Engineer: The target is a DUF1492 domain-containing protein from Lactobacillus: MNINEKQTSKKVSNFMRSTINNLLNFTGNHLSDLKKPIACDIPNVDKDDPALKEYFYYLSVLDCIQKALANMTDPYKSIFMKRYIDKLTDEQVALKTNFSKTTVGRYAGYGAVEFSQRFIYYQRINHVSPVIDLIAYNK

The starting minibinder is: MSGFEKLSKKQRKRVIQLGDAAIRLARKAKELEASGNTEEAARLEKAIESVKQEIVRIARGAGIDAGELDELRDLPDIEVMLEEIVAEAKALQ

Here is the predicted structure of the unmutated complex.
């Protein structure tokens, strides 16, 4: 089992910069809400209501994203959060972390792989379906 | 008539997807409000407003006039407004 780090990092980047906006918009959330636990339940609402199926699915995916972020390891967590949640440039991240711009880029890649592994893990243990898998493998 | 003909095929498909989902949420929010579940309805209203803003963003990116967009947002019933937006997009497919 050989993870393709470059392709995985690209899939994570595209997800965090583009696809995640769908999840946020359909649930009325913002990127900054991912810094705290996501409220996945609404009291007095049937979770299986067909009218709310997509809404609750997107909430459950956001919850898995938040859990993956919360459980990432530093320094990759800090760099990943600054890059994708705070939308800072590599220069801005370097200034805030005391890493070189080159190191920020490399550590953001490592963070993307870690994120992808934690994200699929939380989806599986929380029985999220369909699963969003951002991991790319070598041929 | 609005400038919705300025939307690309991909943009029209996206607007329909957003609007149909928001209409289902709006109907459910009305049911919750009628049952006295106002905080629950408010959570769905956040999602509806977010979807409305995304539709406006797509329309603005396609060059639709700001005045036309503001007139649509002034409709008194959010569900009616969303249905009109979706109907306009579908008519252009």
């Amino acid at each position: 089992m050989n993870i393709n780090e470059k392709q995985t990092s690209k899939k994570v980047s595209n997800f965090m910069r583009s696809t995640i906006n769908n999840l946020l918009n359909f649930t009325g959330n913002h990127l900054s809400d991912l810094k705290k636990p996501i409220a996945c339940d609404i009291p007095n609402v049937d979770k299986d209501d067909p009218a709310l199926k997509e809404y609750f699915y997107y909430l459950s995916v956001l919850d898995c994203i938040q859990k993956a972020l919360a459980n990432m390891t530093d320094p990759y967590k800090s760099i990943f959060m600054k890059r994708y949640i705070d939308k800072l440039t590599d220069e801005q991240v370097a200034l805030k972390t005391n890493f070189s711009k080159t190191t920020v880029g490399r550590y953001a890649g490592y963070g993307a792989v870690e994120f992808s592994q934690r994200f699929i893990y939380y989806q599986r243990i929380n029985h999220v379906s369909p699963v969003i898998d951002l991991i790319a493998y070598n041929k | 008539m609005s400038g919705f003909e300025k939307l690309s095929k991909k943009q029209r498909k996206r607007v329909i997807q957003l609007g149909d989902a928001a209409i289902r949420l709006a109907r459910k929010a009305k049911e919750l409000e009628a049952s006295g579940n106002t905080e629950e309805a408010a959570r769905l209203e956040k999602a509806i407003e977010s979807v409305k803003q995304e539709i406006v963003r797509i329309a603005r990116g396609a060059g639709i006039d700001a005045g036309e967009l503001d007139e649509l947002r002034d409709l008194p019933d959010i569900e009616v407004m969303l249905e009109e937006i979706v109907a306009e997009a579908k008519a252009l497919q």

Analyst: All structures and binding effects here are computed predictions, not laboratory measurements.

Engineer: The first step makes E40N and K46M in the binder's second helix. Glu40 rests against target Ile42 and Val45 and hydrogen-bonds to Asn44, while Lys46 grazes target Gly28. Is the pair neutral for predicted binding?

Analyst: No, it's highly detrimental, so the start remains the baseline. The variant has no reliable placement on the target, and neither substitution can be blamed alone.

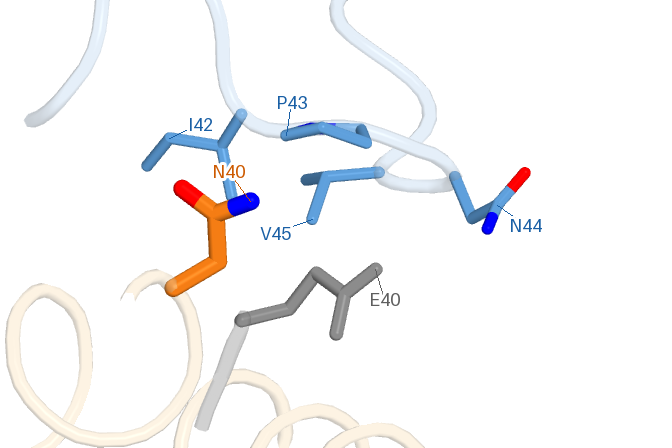
E40N beside target Ile42, Asn44 and Val45, with the old side chain gray, the new one orange and target residues blue. Here and below, any dashes link polar atoms that lie close in one sampled model; the text goes by what most predictions agree on, which may be fewer bonds.

Engineer: In the binder's first helix, Arg24 forms a salt bridge with target Glu54, and Lys28 forms one with target Asp49 while touching Leu52. Do R24M and K28R strengthen predicted binding?

Analyst: No, it gets much weaker, and the bound arrangement is uncertain. Methionine cannot keep the salt bridge, which may matter, though K28R could also contribute.

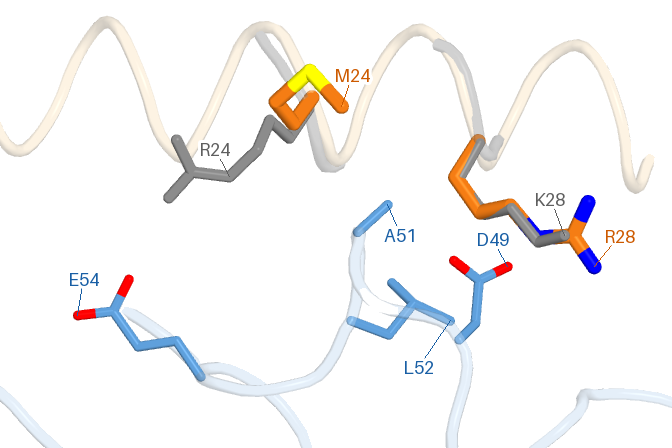
R24M and K28R laid onto the baseline pose, near target Asp49, Leu52 and Glu54.

Engineer: Binder Ala21 touches target Phe26, and Glu40 still meets target Ile42, Asn44 and Val45. Would swapping to A21F with E40L improve our hit?

Analyst: Yes, it's a predicted improvement and the new baseline. Phe21 reaches target Phe26, Glu54, Tyr55 and Tyr58, while Leu40 lies against target Ile42, Val45, Leu52 and Phe56. Covering these largely hydrophobic patches probably outweighs the contacts lost, though the credit can't be divided.

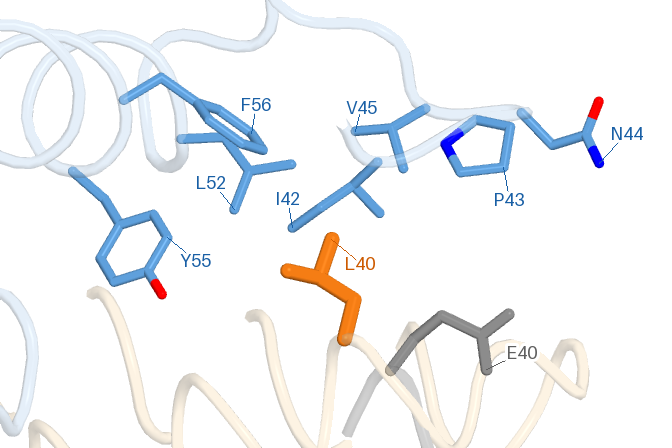
E40L among target Ile42, Val45, Leu52 and Phe56.

Engineer: Arg14, in the binder's first helix, hydrogen-bonds to target Asn22. Does R14N help or hurt?

Analyst: It's predicted to help, and it carries forward. Asn14 keeps that bond, while binder Val51 gains contact with target Asn25 and binder Leu40 loses target Phe56. A shorter side chain may be less costly to hold in place, but the contacts don't clearly explain the gain.

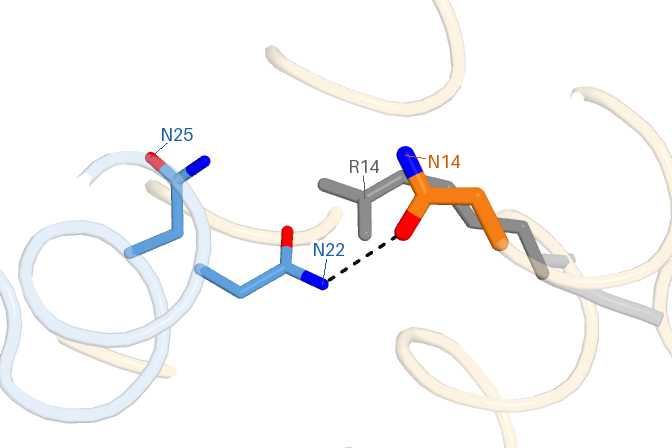
R14N beside target Asn22 and Asn25.

Engineer: Leu44, in the binder's second helix, nestles against target Leu52 and Tyr55. What does L44R do to the strength of the complex?

Analyst: It weakens it greatly in the prediction, leaving no dependable pose. A charged group is probably hard to bury on this hydrophobic surface. Leucine stays.

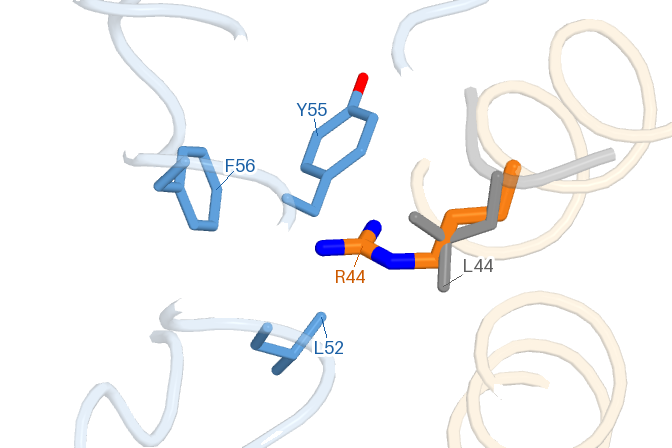
L44R laid onto the baseline pose, near target Leu52, Tyr55 and Phe56.

Engineer: Binder Phe21 spans target Phe26, Glu54, Tyr55 and Tyr58. Should F21Q be considered a downgrade?

Analyst: Yes, a predicted downgrade. Of those partners, Gln21 keeps only Phe26, and the binder's polar links to target Asn22 and Glu54 also disappear. A flexible amide seems a poor replacement for a broad ring among aromatics.

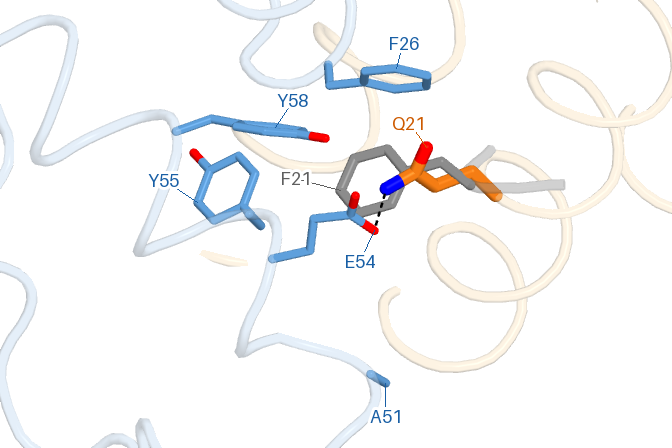
F21Q facing target Phe26, Glu54, Tyr55 and Tyr58.

Engineer: F21M replaces the same ring, and R43S replaces a binder arginine that hydrogen-bonds to the target's Ala39 backbone and touches its Ile42. Is that combination neutral?

Analyst: No, it's predicted to be detrimental. Met21 retains target Phe26, Glu54 and Tyr58 but misses Tyr55, which binder Ser43 only brushes. Losing either the ring or the arginine's reach could be responsible.

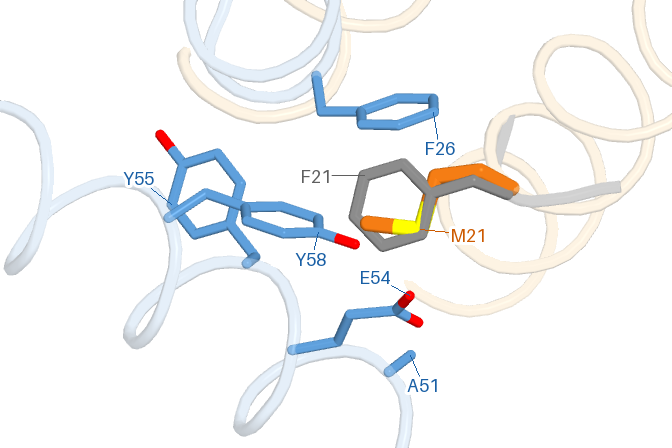
F21M facing target Phe26, Glu54, Tyr55 and Tyr58.

Engineer: Binder Leu40 touches target Ile42, Val45 and Leu52, and binder Val51 touches target Asn25 and Phe26. Do L40M and V51M strengthen binding?

Analyst: Yes, predicted binding strengthens, and both join the baseline. Met40 contacts target Pro43, Val45, Tyr55 and Phe56, while Met51 keeps valine's partners. Binder Leu25 also gains target Ala51. Longer, flexible hydrophobic chains may fit this surface better, though either substitution could supply the benefit.

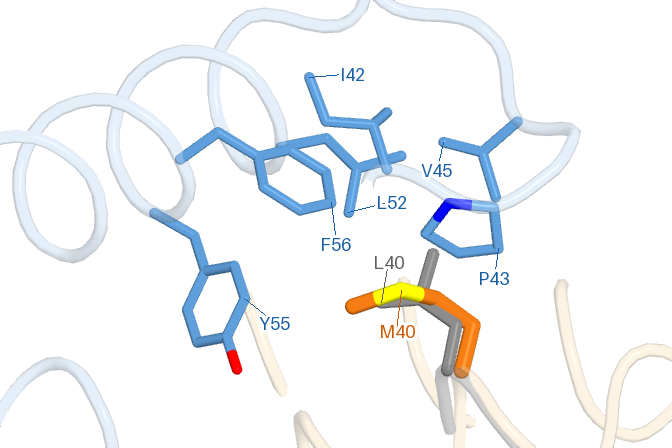
L40M among target Pro43, Val45, Tyr55 and Phe56.

Engineer: F21H alters the binder's ring beside target Phe26, Tyr55 and Tyr58, and M40I alters the methionine reaching target Tyr55 and Phe56. Would this variant improve our hit?

Analyst: No, it's a predicted setback. His21 touches target Phe26 and hydrogen-bonds to Glu54 but loses the tyrosines, and Ile40 reaches only target Ile42 and Val45. The new bond apparently doesn't repay the lost aromatic contact.

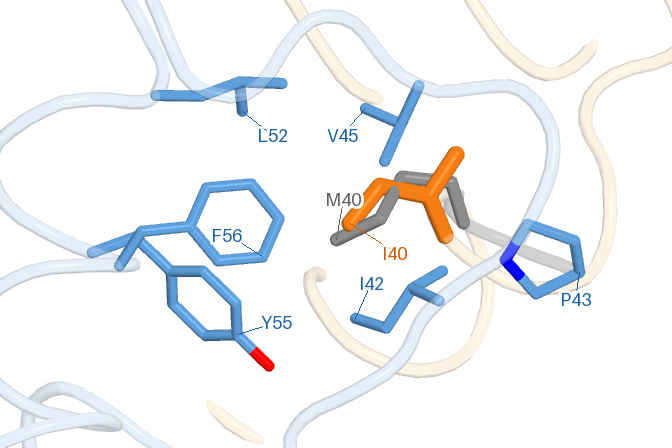
M40I among target Ile42, Val45, Tyr55 and Phe56.

Engineer: Binder Phe21 still covers that aromatic patch, and Arg43 now hydrogen-bonds to the target backbone at Ala39 and Asp41. Do F21V and R43L help or hurt?

Analyst: They hurt predicted binding. Val21 reaches only target Phe26, and Leu43 trades the backbone bonds for contact with target Ile42. Binder Leu25 also loses target Ala51 and Tyr55. Valine is probably too small, though its effect isn't isolated.

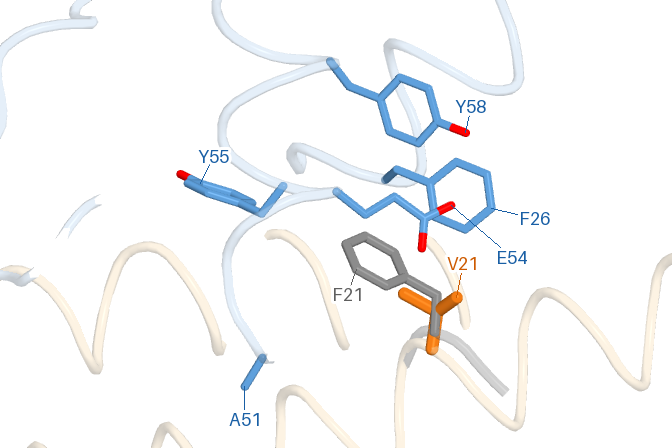
F21V facing target Phe26, Glu54, Tyr55 and Tyr58.

Engineer: Binder Leu18 leans on target Phe26, and binder Ala47 on target Thr27. What do L18F and A47M do to the strength of the complex?

Analyst: They're predicted to weaken it sharply, with no trustworthy arrangement to inspect. Both add bulk where the helices already meet the target, so crowding at either position is plausible.

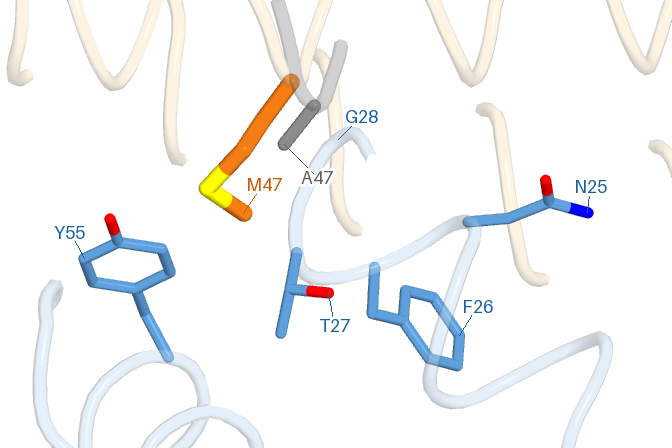
A47M near target Phe26, Thr27 and Tyr55.

Engineer: Binder Arg24 pairs with target Glu54, while Pro76, in the binder's fourth helix, has no consistent target contact. Is R24K with P76D a downgrade?

Analyst: No, it's a predicted upgrade and becomes the baseline. Lys24 preserves the salt bridge, Asp76 stays off the interface, and binder Gln17 gains a hydrogen bond to target Asn22. That bond may contribute, but the contacts don't reveal which substitution matters.

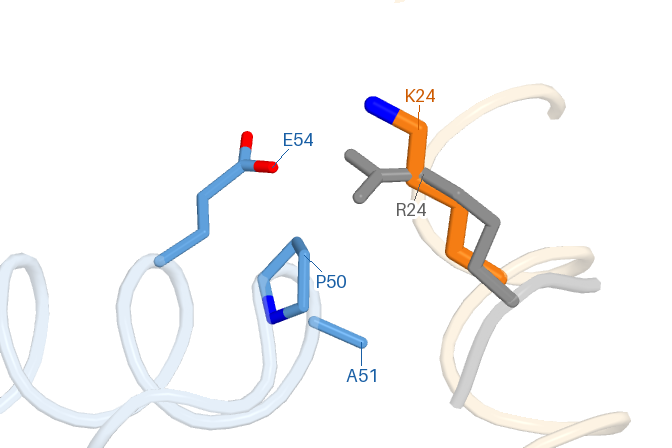
R24K beside target Pro50, Ala51 and Glu54.

Engineer: The binder's own Glu54 touches target Asn25, and its Phe21 sits among the target's aromatics. Is F21R with E54N neutral for binding?

Analyst: No, it's strongly detrimental in the prediction. Arg21 keeps target Phe26 and forms a salt bridge with target Glu54, but loses Tyr55 and Tyr58. Binder Asn54 scarcely reaches target Asn25, and the hydrogen bonds to target Asn22 vanish. An extra charge pair seemingly can't offset those losses.

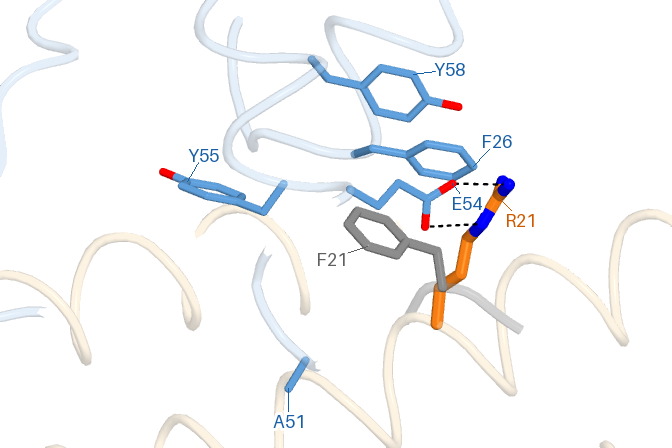
F21R facing target Phe26, Glu54, Tyr55 and Tyr58.

Engineer: Binder Lys46 lies against target Gly28, and Ala47 against target Thr27. Do K46E and A47V strengthen binding?

Analyst: No, predicted binding gets weaker. Val47 touches target Phe26, Thr27 and Tyr55, but Glu46 finds no lasting partner, and binder Asn14 and Gln17 lose their bonds to target Asn22. The branched valine may nudge the binder out of place, or the charge reversal may be at fault.

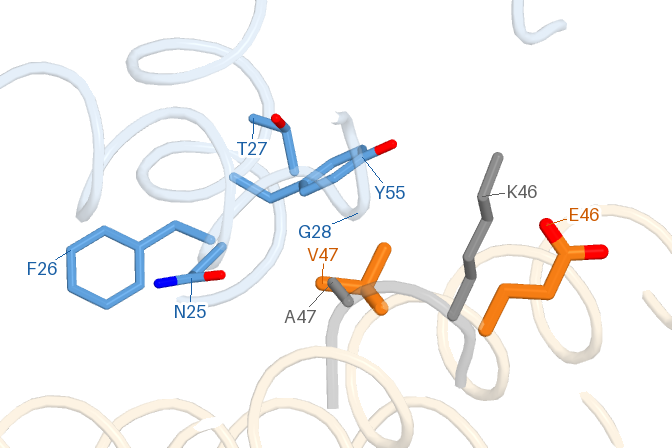
K46E and A47V near target Phe26, Thr27, Gly28 and Tyr55.

Engineer: K28Y replaces the binder lysine paired with target Asp49, and A47S the alanine on target Thr27. Would that swap improve our hit?

Analyst: No, the prediction is a setback. Tyr28 still touches target Asp49 and Leu52, but without the salt bridge. Ser47 adds hydrogen bonds to the target backbone at Asn25 and Phe26. The missing charge pair is the likelier cause, though it isn't tested alone.

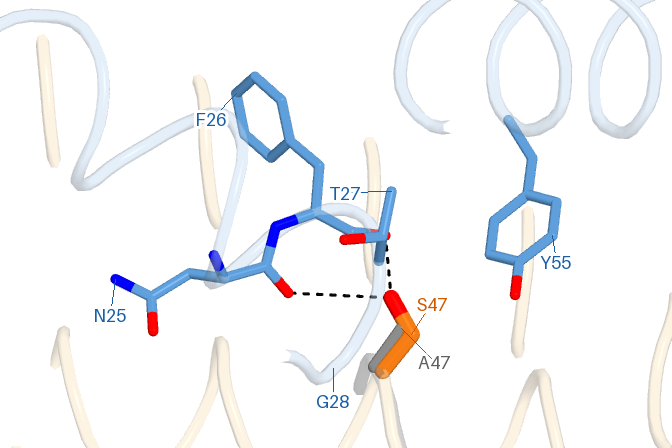
A47S beside target Asn25, Phe26 and Thr27.

Engineer: Leu7 lies in a binder loop with no regular target contact, and binder Ala47 remains on target Thr27. Do L7V and A47G help or hurt?

Analyst: Neither, by the prediction, so the baseline holds. Val7 stays off the interface, and Gly47 only skims the target from Asn25 to Gly28. Alanine's methyl group appears to contribute little.

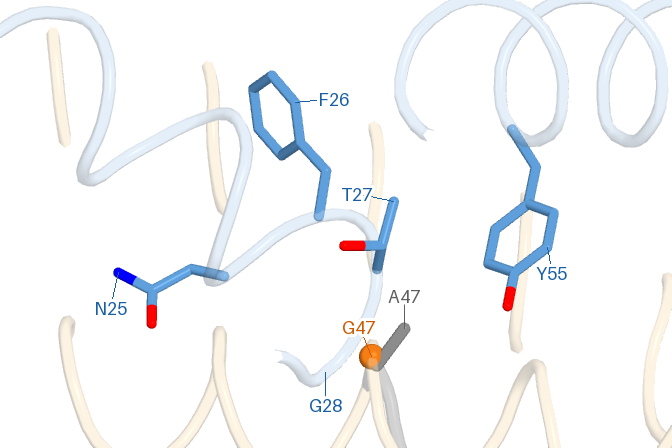
A47G beside target Asn25, Phe26, Thr27 and Gly28.

Engineer: Binder Arg43 bonds to the target's Ala39 backbone, and Lys46 touches target Gly28. What do R43H and K46T do to the strength of the complex?

Analyst: Nothing notable is predicted, and neither is kept. His43 exchanges the hydrogen bond for contact with target Ile42, Thr46 still meets target Gly28, and binder Met40 gains target Leu52. The gains and losses may cancel.

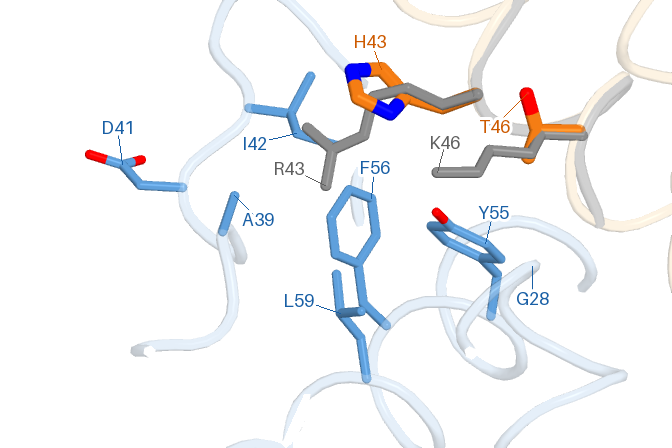
R43H and K46T near target Gly28, Ala39 and Ile42.

Engineer: R43S and A47S put serines where the binder meets target Ala39 and Thr27. Should this step be considered a downgrade?

Analyst: No, it's essentially a lateral move in predicted binding, leaving the baseline unchanged. Ser43 hardly reaches target Ile42 and Tyr55, while Ser47 hydrogen-bonds to the target backbone from Phe26 to Gly28, perhaps compensating. This hints that the serines weren't the main trouble in their earlier pairings.

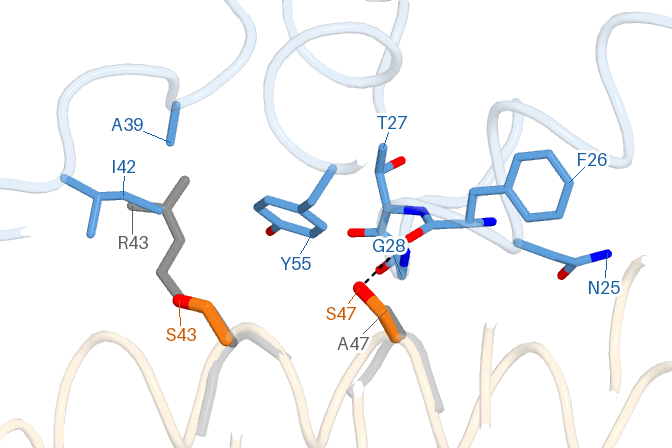
R43S and A47S near target Phe26, Thr27, Gly28, Ala39 and Ile42.

Engineer: Which design is best overall?

Analyst: The one carrying R14N, A21F, R24K, E40M, V51M and P76D. Its interface is confidently modelled, and it is predicted to bind far better than the start: MSGFEKLSKKQRKNVIQLGDFAIKLARKAKELEASGNTEMAARLEKAIESMKQEIVRIARGAGIDAGELDELRDLDDIEVMLEEIVAEAKALQ

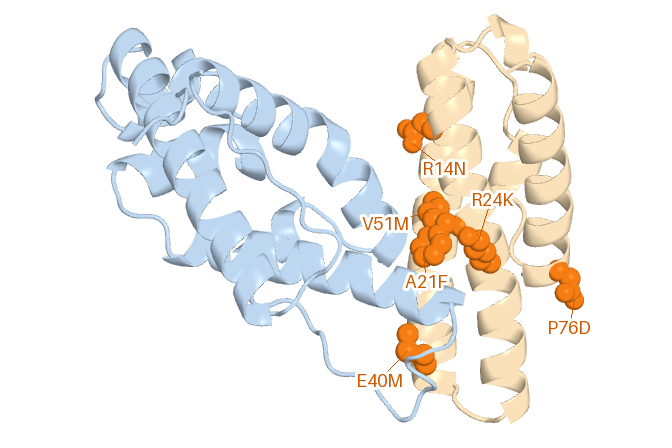
The final complex, with the target pale blue, the binder pale orange and side chains that differ from the start as orange spheres.

Engineer: What does this target want from a binder?

Analyst: The predictions favor two helices covering the target's hydrophobic surface around Phe26, Leu52, Tyr55, Phe56 and Tyr58. On the binder, that means phenylalanine at 21, leucines at 18, 25 and 44, and methionines at 40 and 51, which succeed as a pair. Around that core, they favor lysines at 24 and 28 facing target Glu54 and Asp49, and amides at 14 and 17 facing target Asn22.

Binder positions 43 and 46 tolerate some variety, and 47 appears to suit small residues such as alanine, glycine or serine. The predictions argue against replacing the phenyl ring at 21 or putting arginine at 44. Less certainly, because the substitutions come in pairs, they also disfavor removing the positive charge at 24 or 28 and adding bulk at 18 or 47.